# Designing a minibinder for an acidic surface of a DUF551 domain protein

The surface that the binder covered on the target, a DUF551 domain-containing protein, combined exposed aromatic side chains with loops rich in acidic residues. The binder was a helical miniprotein of 74 residues. All structures and binding outcomes described here were computed, not measured.

Target sequence: MTVINPIGYIKPERDPSGYWVHPDVPCLESNQEIEQWCDENNLECQAVYCQSDIDNFHPLWFSYFEEGDTNISAWEPTKPDGDGWFIAWIADNEDGPICMWVRPKNL

Starting binder: VKFKNVFADHPELQELAVRPGADAKSVYERRIIIAQARLRLIEEFDDLTPEQFEENRQFVLRMLRLHQRRLAAQ

Structure prediction before any mutation:
């Protein structure tokens, strides 16, 4: 069960390898749980996938995707179009790094 | 030029894959199973160009090898 707390902007404090999770984000284990959490908190959520965000010359194609170095500090996830987006997490996923952007739905 | 991951548009496969916070060994074992299934499943897609097929197949193979190395390091 997702704990419902107001979530707001916090400046990401990415660790030395570039990962971060917003302290008010609960443990979410599936896309279905993520979608439910977004709905329950009245958030618009948009995932940005590193492998689809970086160009084909980005050094992470070699260091992360080919050699398996987990350091992704060189990745600056692209913010989606529109106002109000802030990061909920920068984490690892089966297809590589993912950044979840969130913003309050229009009310 | 940016890579288009054709599996990102198939949520039934992604629902098996996402688990933030799990222990590392079980995470990589699951990711290996998913990658192996994707190598079989991509052969059944009928709407891919040859370029999309090869790019995505190579990406899945790369991720499979990455997960296998990370599991072995546990």
């Amino acid at each position: 069960m997702t704990v419902i707390n107001p979530i707001g902007y916090i400046k990401p404090e990415r660790d030395p390898s570039g990962y971060w999770v917003h302290p008010d984000v609960p443990c979410l284990e599936s896309n279905q749980e993520i979608e439910q959490w977004c709905d329950e908190n009245n958030l618009e959520c948009q995932a940005v996938y590193c492998q689809s965000d970086i160009d084909n010359f980005h050094p992470l194609w070699f260091s992360y995707f080919e050699e398996g170095d987990t350091n992704i500090s060189a990745w600056e996830p692209t913010k989606p179009d529109g106002d109000g987006w802030f990061i909920a997490w920068i984490a690892d996923n089966e297809d590589g790094p993912i950044c979840m952007w969130v913003r309050p739905k229009n009310l | 030029v940016k890579f288009k991951n054709v599996f990102a548009d198939h949520p039934e496969l992604q629902e098996l894959a996402v688990r933030p916070g799990a222990d590392a060994k079980s995470v990589y074992e699951r990711r290996i199973i998913i990658a192996q299934a994707r190598l079989r499943l991509i052969e059944e897609f009928d709407d891919l160009t040859p370029e999309q097929f090869e790019e995505n197949r190579q990406f899945v193979l790369r991720m499979l090898r990455l997960h296998q190395r990370r599991l072995a390091a546990q």

The target's helical residues Q51, W61 and F65 lay against the binder's N-terminal loop and third helix. Nearby, the acidic stretch from target D92 to D95 met the binder's second and third helices. Each candidate was made from, and compared with, the parent sequence, meaning the best design up to that point.

## N5D and R70E

Together, N5D and R70E were predicted to be severely damaging. Binder N5, in the N-terminal loop, had hydrogen-bonded to target D95, while R70 in helix 3 had bonded to the backbone of target G68 and formed a salt bridge with D92. The candidate could not be placed reliably on the target. Both substitutions brought negative charge toward acidic residues, so repulsion was a likely cause, although their shares could not be separated.

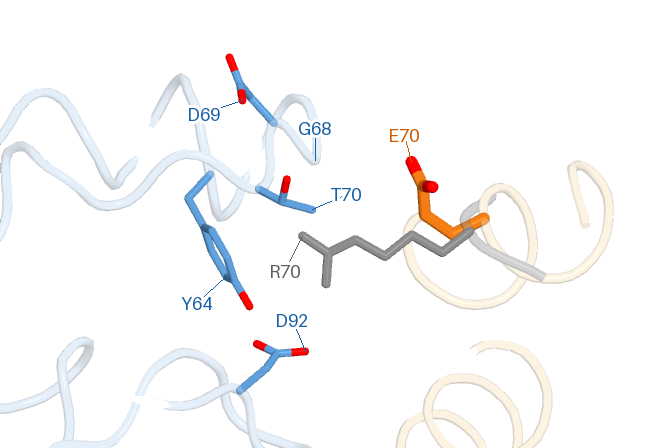
R70E, overlaid on the parent's pose near target Y64, G68 and D92, with the old side chain gray, the new one orange and target residues blue. Throughout, dashed lines are the polar contacts of just the one model drawn; some don't hold up in repeat predictions, and the text doesn't count them.

## R38L and R69I

The prediction for R38L with R69I was also one of severe damage. From helix 2, binder R38 had formed salt bridges with target E94 and D95, and R69 in helix 3 had hydrogen-bonded to the backbone of target E66. Aliphatic side chains can make neither interaction, which may explain why no dependable binding pose emerged. Either loss could have been responsible.

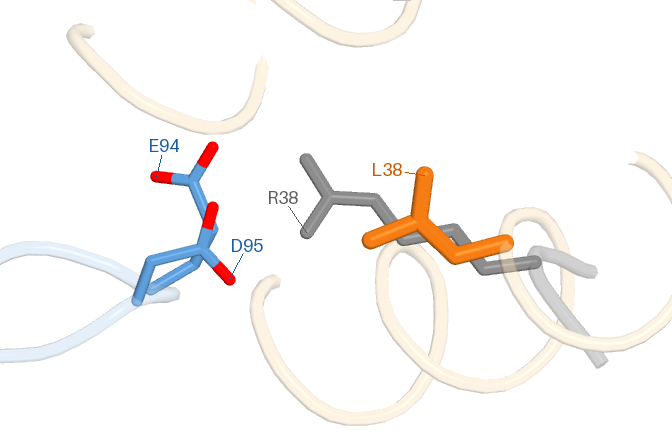
R38L near target E94 and D95, with the candidate overlaid on the parent's pose.

## A37E

A37E was predicted to be tolerated, with essentially no change. Neither alanine nor glutamate at this helix 2 position made lasting contact with the target. Added negative charge thus seemed harmless when it lay away from the interface. The parent sequence was kept.

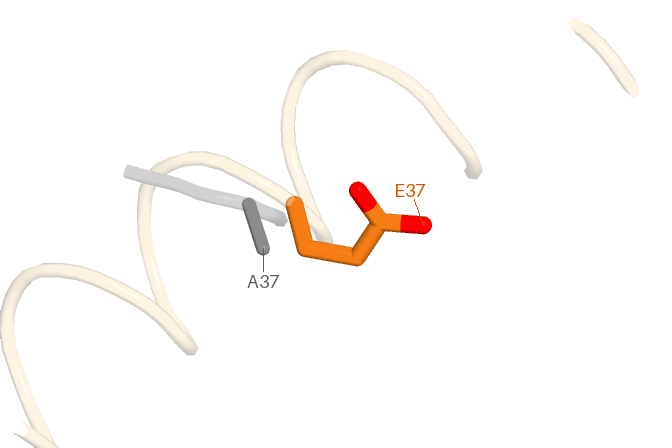
A37E, with no target residue close enough to be drawn.

## F3L

Made alone, F3L was predicted to be highly damaging. In the N-terminal loop, binder F3 had rested against target Q51 and W61 while its backbone hydrogen-bonded to S52. With leucine, the binding pose became uncertain. Leucine is hydrophobic but smaller and not flat, so the site appeared to need the shape of the phenyl ring as well as its nonpolar character.

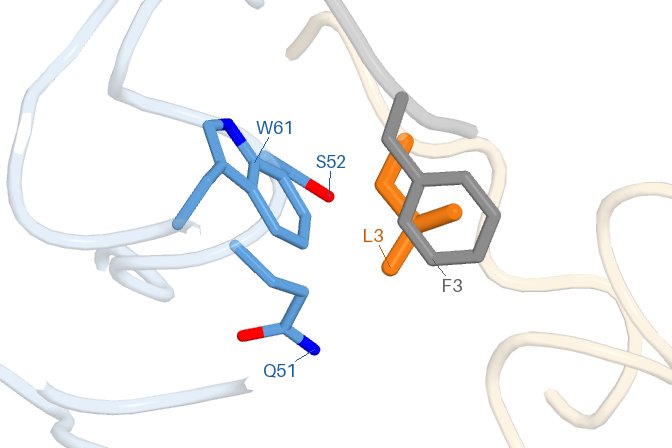
F3L near target Q51, S52 and W61, with the candidate overlaid on the parent's pose.

## F59H

F59H proved damaging in the predictions. Binder F59, in helix 3, had lain among target Q51, W61, F65 and D95. Histidine touched and hydrogen-bonded to D95 but gave up the rest. Binder F3 also lost W61, and V1 lost its backbone hydrogen bond with target N56. A new polar bond apparently could not repay the loss of aromatic packing.

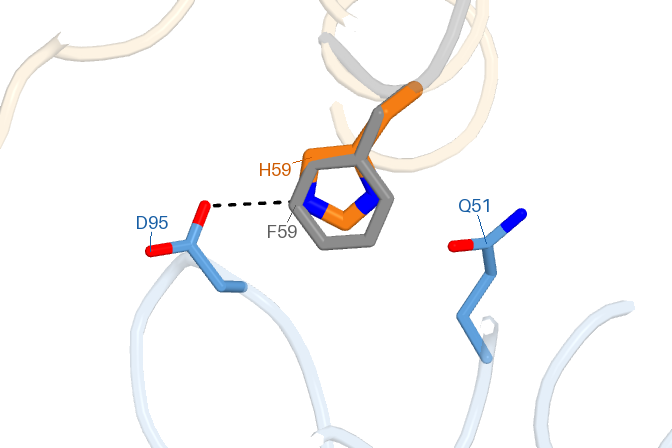
F59H near target Q51 and D95, with the parent overlaid on the candidate's pose.

## K2S

The model rated K2S as damaging. Binder K2, in the N-terminal loop, had leaned on target D53 and hydrogen-bonded to its backbone, whereas serine made no persistent contact. Binder R38 gained packing against target E94, but V1 let go of N56, and both F3 and F59 left W61. The long lysine probably helped hold the whole loop in place.

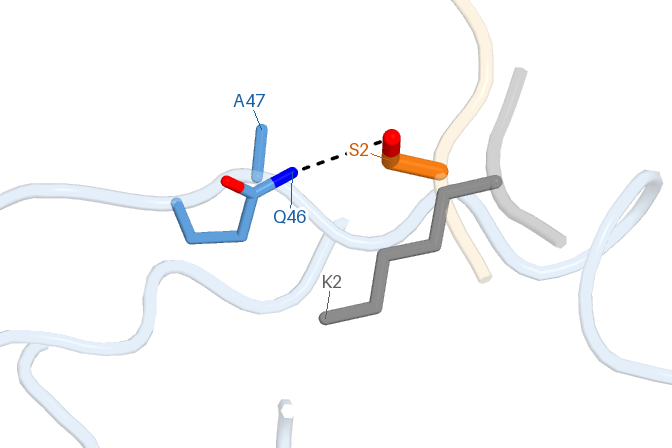
K2S near target Q46 and A47, with the parent overlaid on the candidate's pose.

## K2T and V18I

Combining K2T with V18I was predicted to be very damaging. Like serine, threonine failed to hold target D53, and binder V1 and F3 lost their contacts with N56, S52 and W61. In helix 1, V18 had only grazed target E29 and I34; isoleucine instead met W89, and binder Q14 gained a hydrogen bond to target N31. These changes suggested a shifted binder, though neither substitution could be blamed alone.

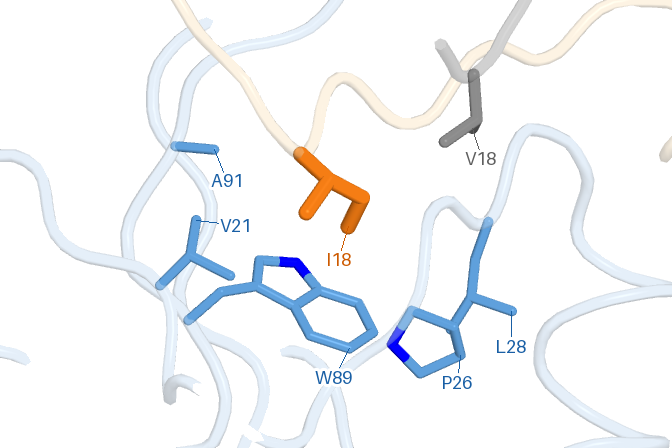
V18I near target L28, W89 and A91, with the parent overlaid on the candidate's pose.

## N5T and R70L

Heavy damage was predicted for N5T with R70L. The candidate had no trustworthy pose, so there was no sign that threonine could take over the bond from binder N5 to target D95, and leucine could not reproduce the polar bonds from R70 to G68 and D92. Since this pair added no acidic residues, repulsion was probably not the whole explanation for N5D with R70E.

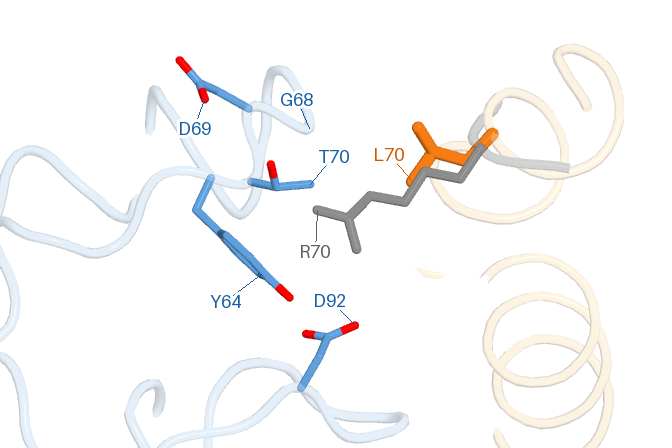
R70L near target Y64, G68 and D92, with the candidate overlaid on the parent's pose.

## R31N and F59Y

R31N and F59Y were jointly predicted to be damaging. Binder R31, in helix 2, had formed a salt bridge with target D92 and lain along N93 and E94; asparagine reached only E94. Tyrosine at 59 kept Q51 and hydrogen-bonded to it and to the D95 backbone, but lost target W61 and F65. Binder V18 gained contact with target I98. The exchange of aromatic packing for polar bonds recalled F59H, although R31N may have contributed.

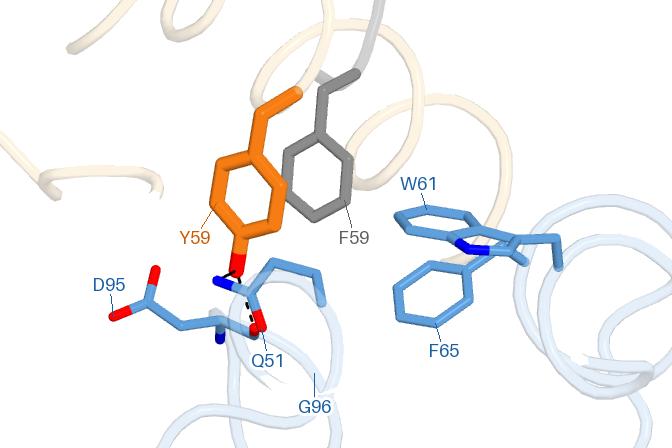
F59Y among target Q51, W61, F65, D95 and G96.

## P20R and R31Y

P20R with R31Y was predicted to be advantageous. Binder P20, in helix 1, had just brushed target C27, and arginine there found no stable partner. Y31 gave up the salt bridge with target D92 but still covered N93 and E94. Binder I34 gained contact with target E94, and K2 with D55. A broad ring may suit this loop, though replacing proline might also have helped the helix. Both substitutions entered the parent sequence.

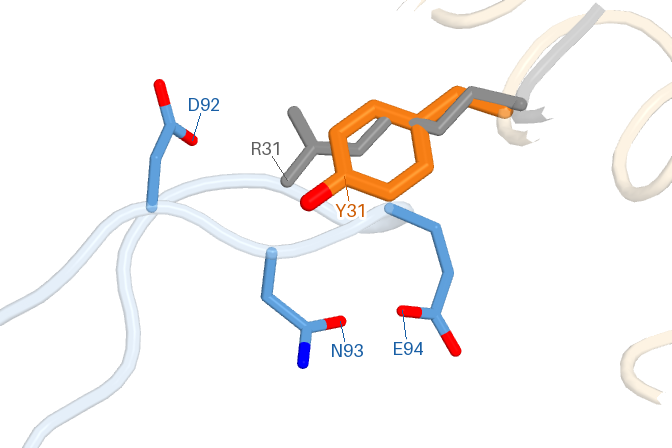
R31Y beside target D92, N93 and E94.

## F3H and R65K

The candidate carrying F3H and R65K suffered severe predicted damage. Histidine kept the backbone bond to target S52 but lost the packing against Q51 and W61. Binder V1 and K2 lost contacts with target N56, D53 and I54, while R70 gained one with T70. In helix 3, R65 had only skimmed target E66, and lysine made no regular contact. Given F3L, the smaller, polar ring was the likelier cause.

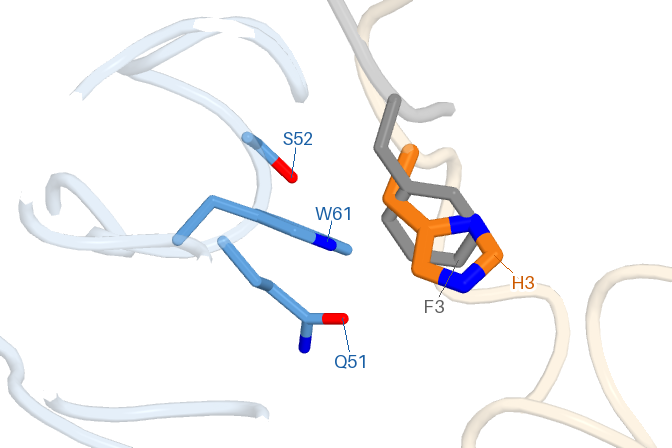
F3H beside target Q51, S52 and W61.

## F59I

On its own, F59I was predicted to be strongly damaging. The phenylalanine had spanned target Q51, W61, F65 and D95, and with isoleucine no reliable pose was found. A shorter, branched side chain probably could not fill that space. As at binder position 3, hydrophobicity alone seemed insufficient.

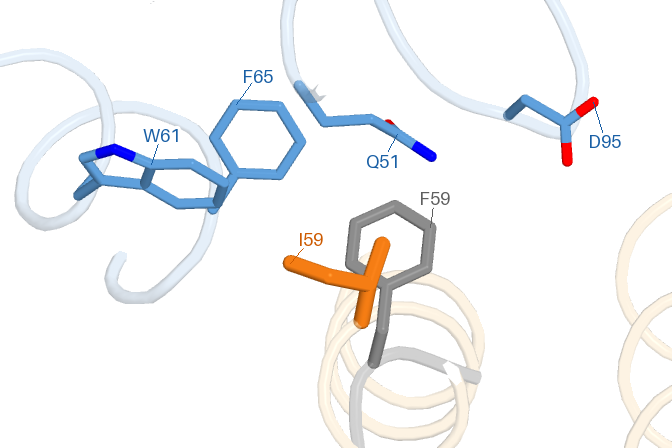
F59I with target Q51, W61, F65 and D95.

## R62Y

R62Y came out as highly damaging in the model. Binder R62, in helix 3, had lain against target F65 and formed a salt bridge with E66. Tyrosine touched both and hydrogen-bonded to E66, but carried no charge. Binder L66 lost contact with target F65, and K2 with I54 and D55. A flexible, positive side chain may fit this junction of aromatic and acidic residues better than a rigid ring.

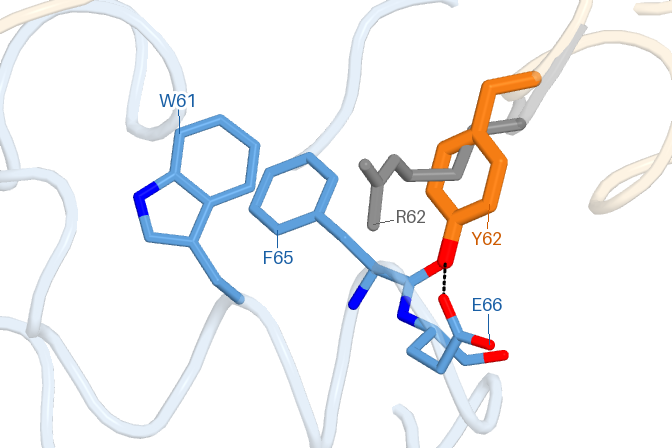
R62Y beside target W61, F65 and E66.

## V18H and V60I

The pairing of V18H and V60I was predicted to be advantageous. Binder V18 had scarcely reached target E94, whereas histidine lay against it and formed a hydrogen bond. Position 60, in helix 3, stayed clear of the target with either residue. Binder R62 gained contact with target W61, while K2 lost D55 and I34 lost E94. The histidine bond was a plausible source of the gain, but an indirect effect of I60 remained possible. Both were carried forward.

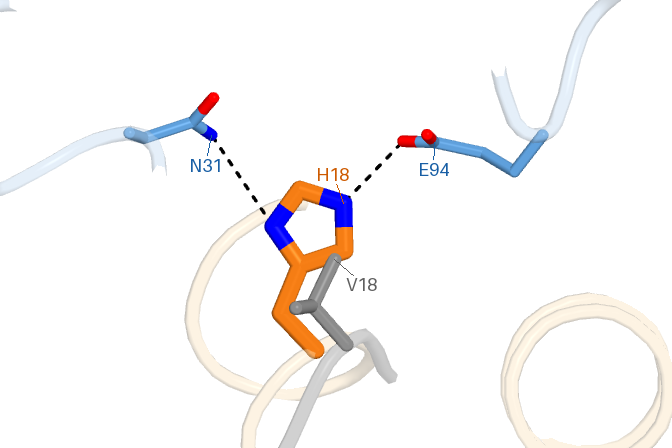
V18H near target N31 and E94.

## M63Y

For M63Y, the predicted effect was severely damaging. Binder M63, in helix 3, had nestled against target F65 and D95. Tyrosine kept these, added G96, and hydrogen-bonded to the backbones of N93 and G96. However, binder H18, R38 and H67 all lost their polar bonds to target E94, which paired with binder R30 instead. The bulkier ring seemed to gain local contacts by disturbing the network around that glutamate.

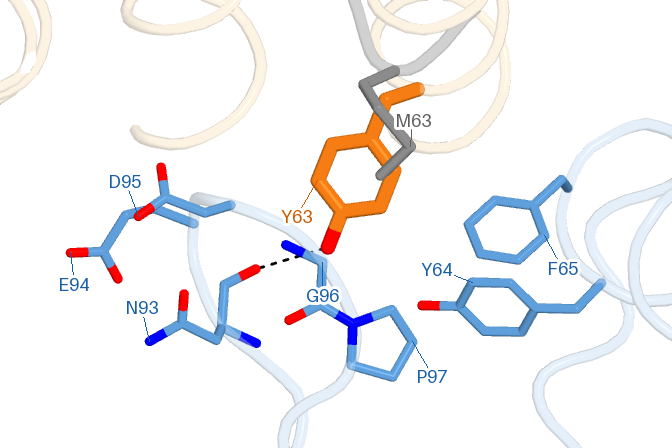
M63Y beside target F65 and the loop from N93 to P97.

## R38K

The conservative substitution R38K was predicted to be advantageous. Lysine preserved the salt bridges with target E94 and D95. Binder I34 regained contact with E94, while L66 lost target Y64. The compact charged tip of lysine may have fitted this crowded site better, though the contacts did not clearly explain the gain. K38 joined the parent sequence.

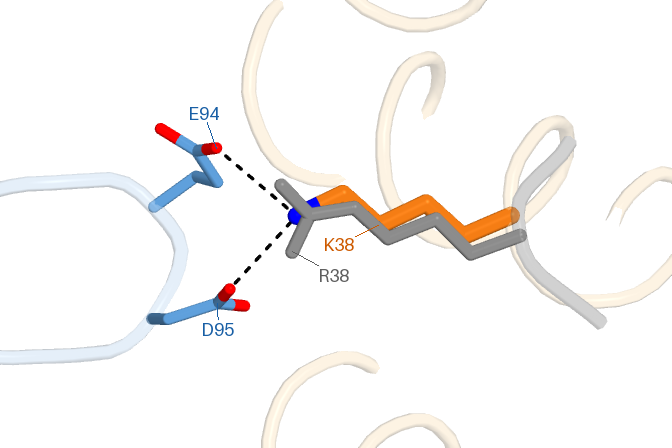
R38K beside target E94 and D95.

## L66I

In the predictions, L66I was tolerated and made little difference. By this stage binder L66, in helix 3, touched target Y64, F65 and G68 only lightly. Isoleucine sat more firmly against F65 and G68, but binder R69 lost its hydrogen bond to the E66 backbone. These effects may have cancelled out, and leucine was retained.

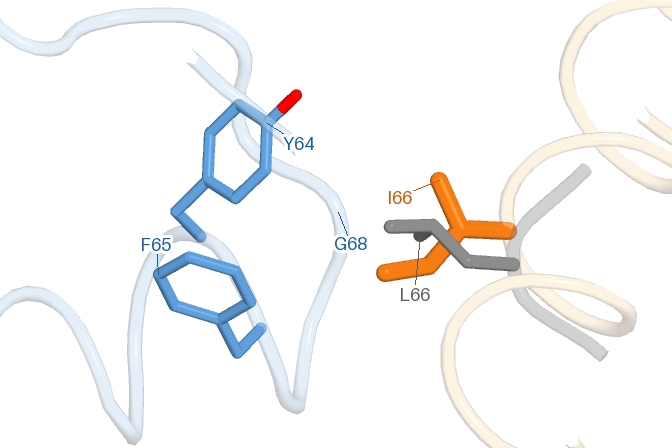
L66I near target Y64, F65 and G68.

## F3Y and H18A

F3Y together with H18A was predicted to be very damaging. Tyrosine retained target Q51 and the backbone bond to S52 but lost W61, and alanine abandoned E94. Binder V1 lost its bond to target N56 and K2 its contact with I54, while R70 gained Y64. With the N-terminal loop and the hold on E94 both disturbed, the damage could not be assigned to one substitution.

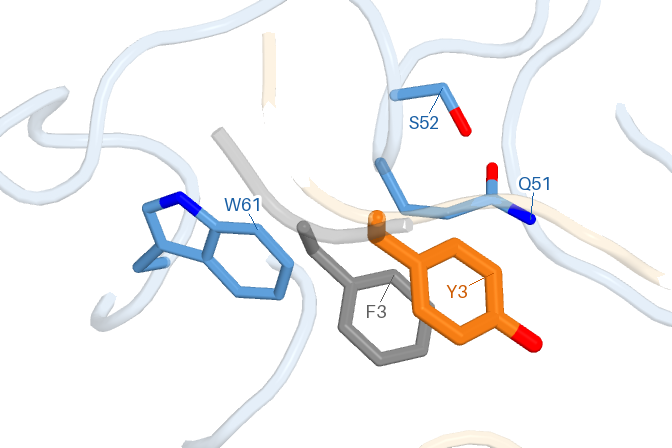
F3Y beside target Q51, S52 and W61.

## The final design

The best design was the R38K candidate, which also carried V18H, P20R, R31Y and V60I. It was predicted to bind far better than the starting design, with a confidently modelled interface.

Final binder: VKFKNVFADHPELQELAHRRGADAKSVYERYIIIAQAKLRLIEEFDDLTPEQFEENRQFILRMLRLHQRRLAAQ

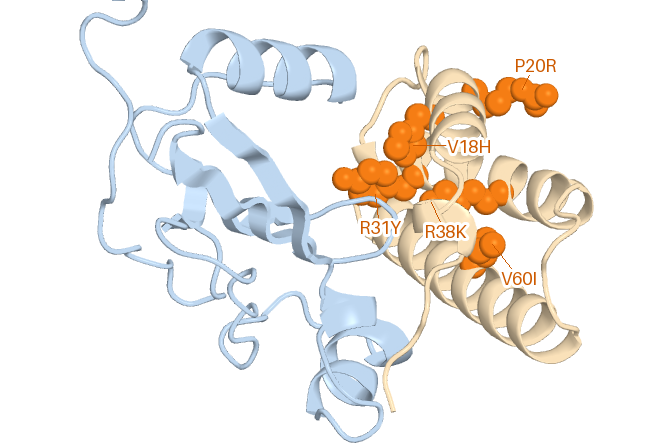
The final complex, with the target pale blue, the binder pale orange and the side chains that differ from the start shown as orange spheres.

## What the target wanted from a binder

On the aromatic patch, the predictions favored phenylalanine at binder positions 3 and 59, against target Q51 and W61 and, for F59, F65. Every candidate with an aliphatic side chain or a more polar ring at either position fared worse. They also favored a long lysine at 2, beside target D53, and flexible arginine and methionine at 62 and 63, over F65.

Around target E94 and D95, they favored positive charge and hydrogen-bond donors: lysine at binder 38, with H18, H67 and N5, flanked by packing from Y31 and I34. Binder R69 and R70 bonded to the target backbone at E66 and G68. Support for N5, H18, Y31, R69 and R70 came only from paired substitutions, and positions 34 and 67 were never varied.

The predictions argued against acidic or aliphatic replacements for the residues making these polar bonds, short side chains at 2, and tyrosine at 62 or 63. Positions 37 and 66 allowed some freedom. New hydrogen bonds did not pay when they came at the expense of the aromatic packing or the network around target E94.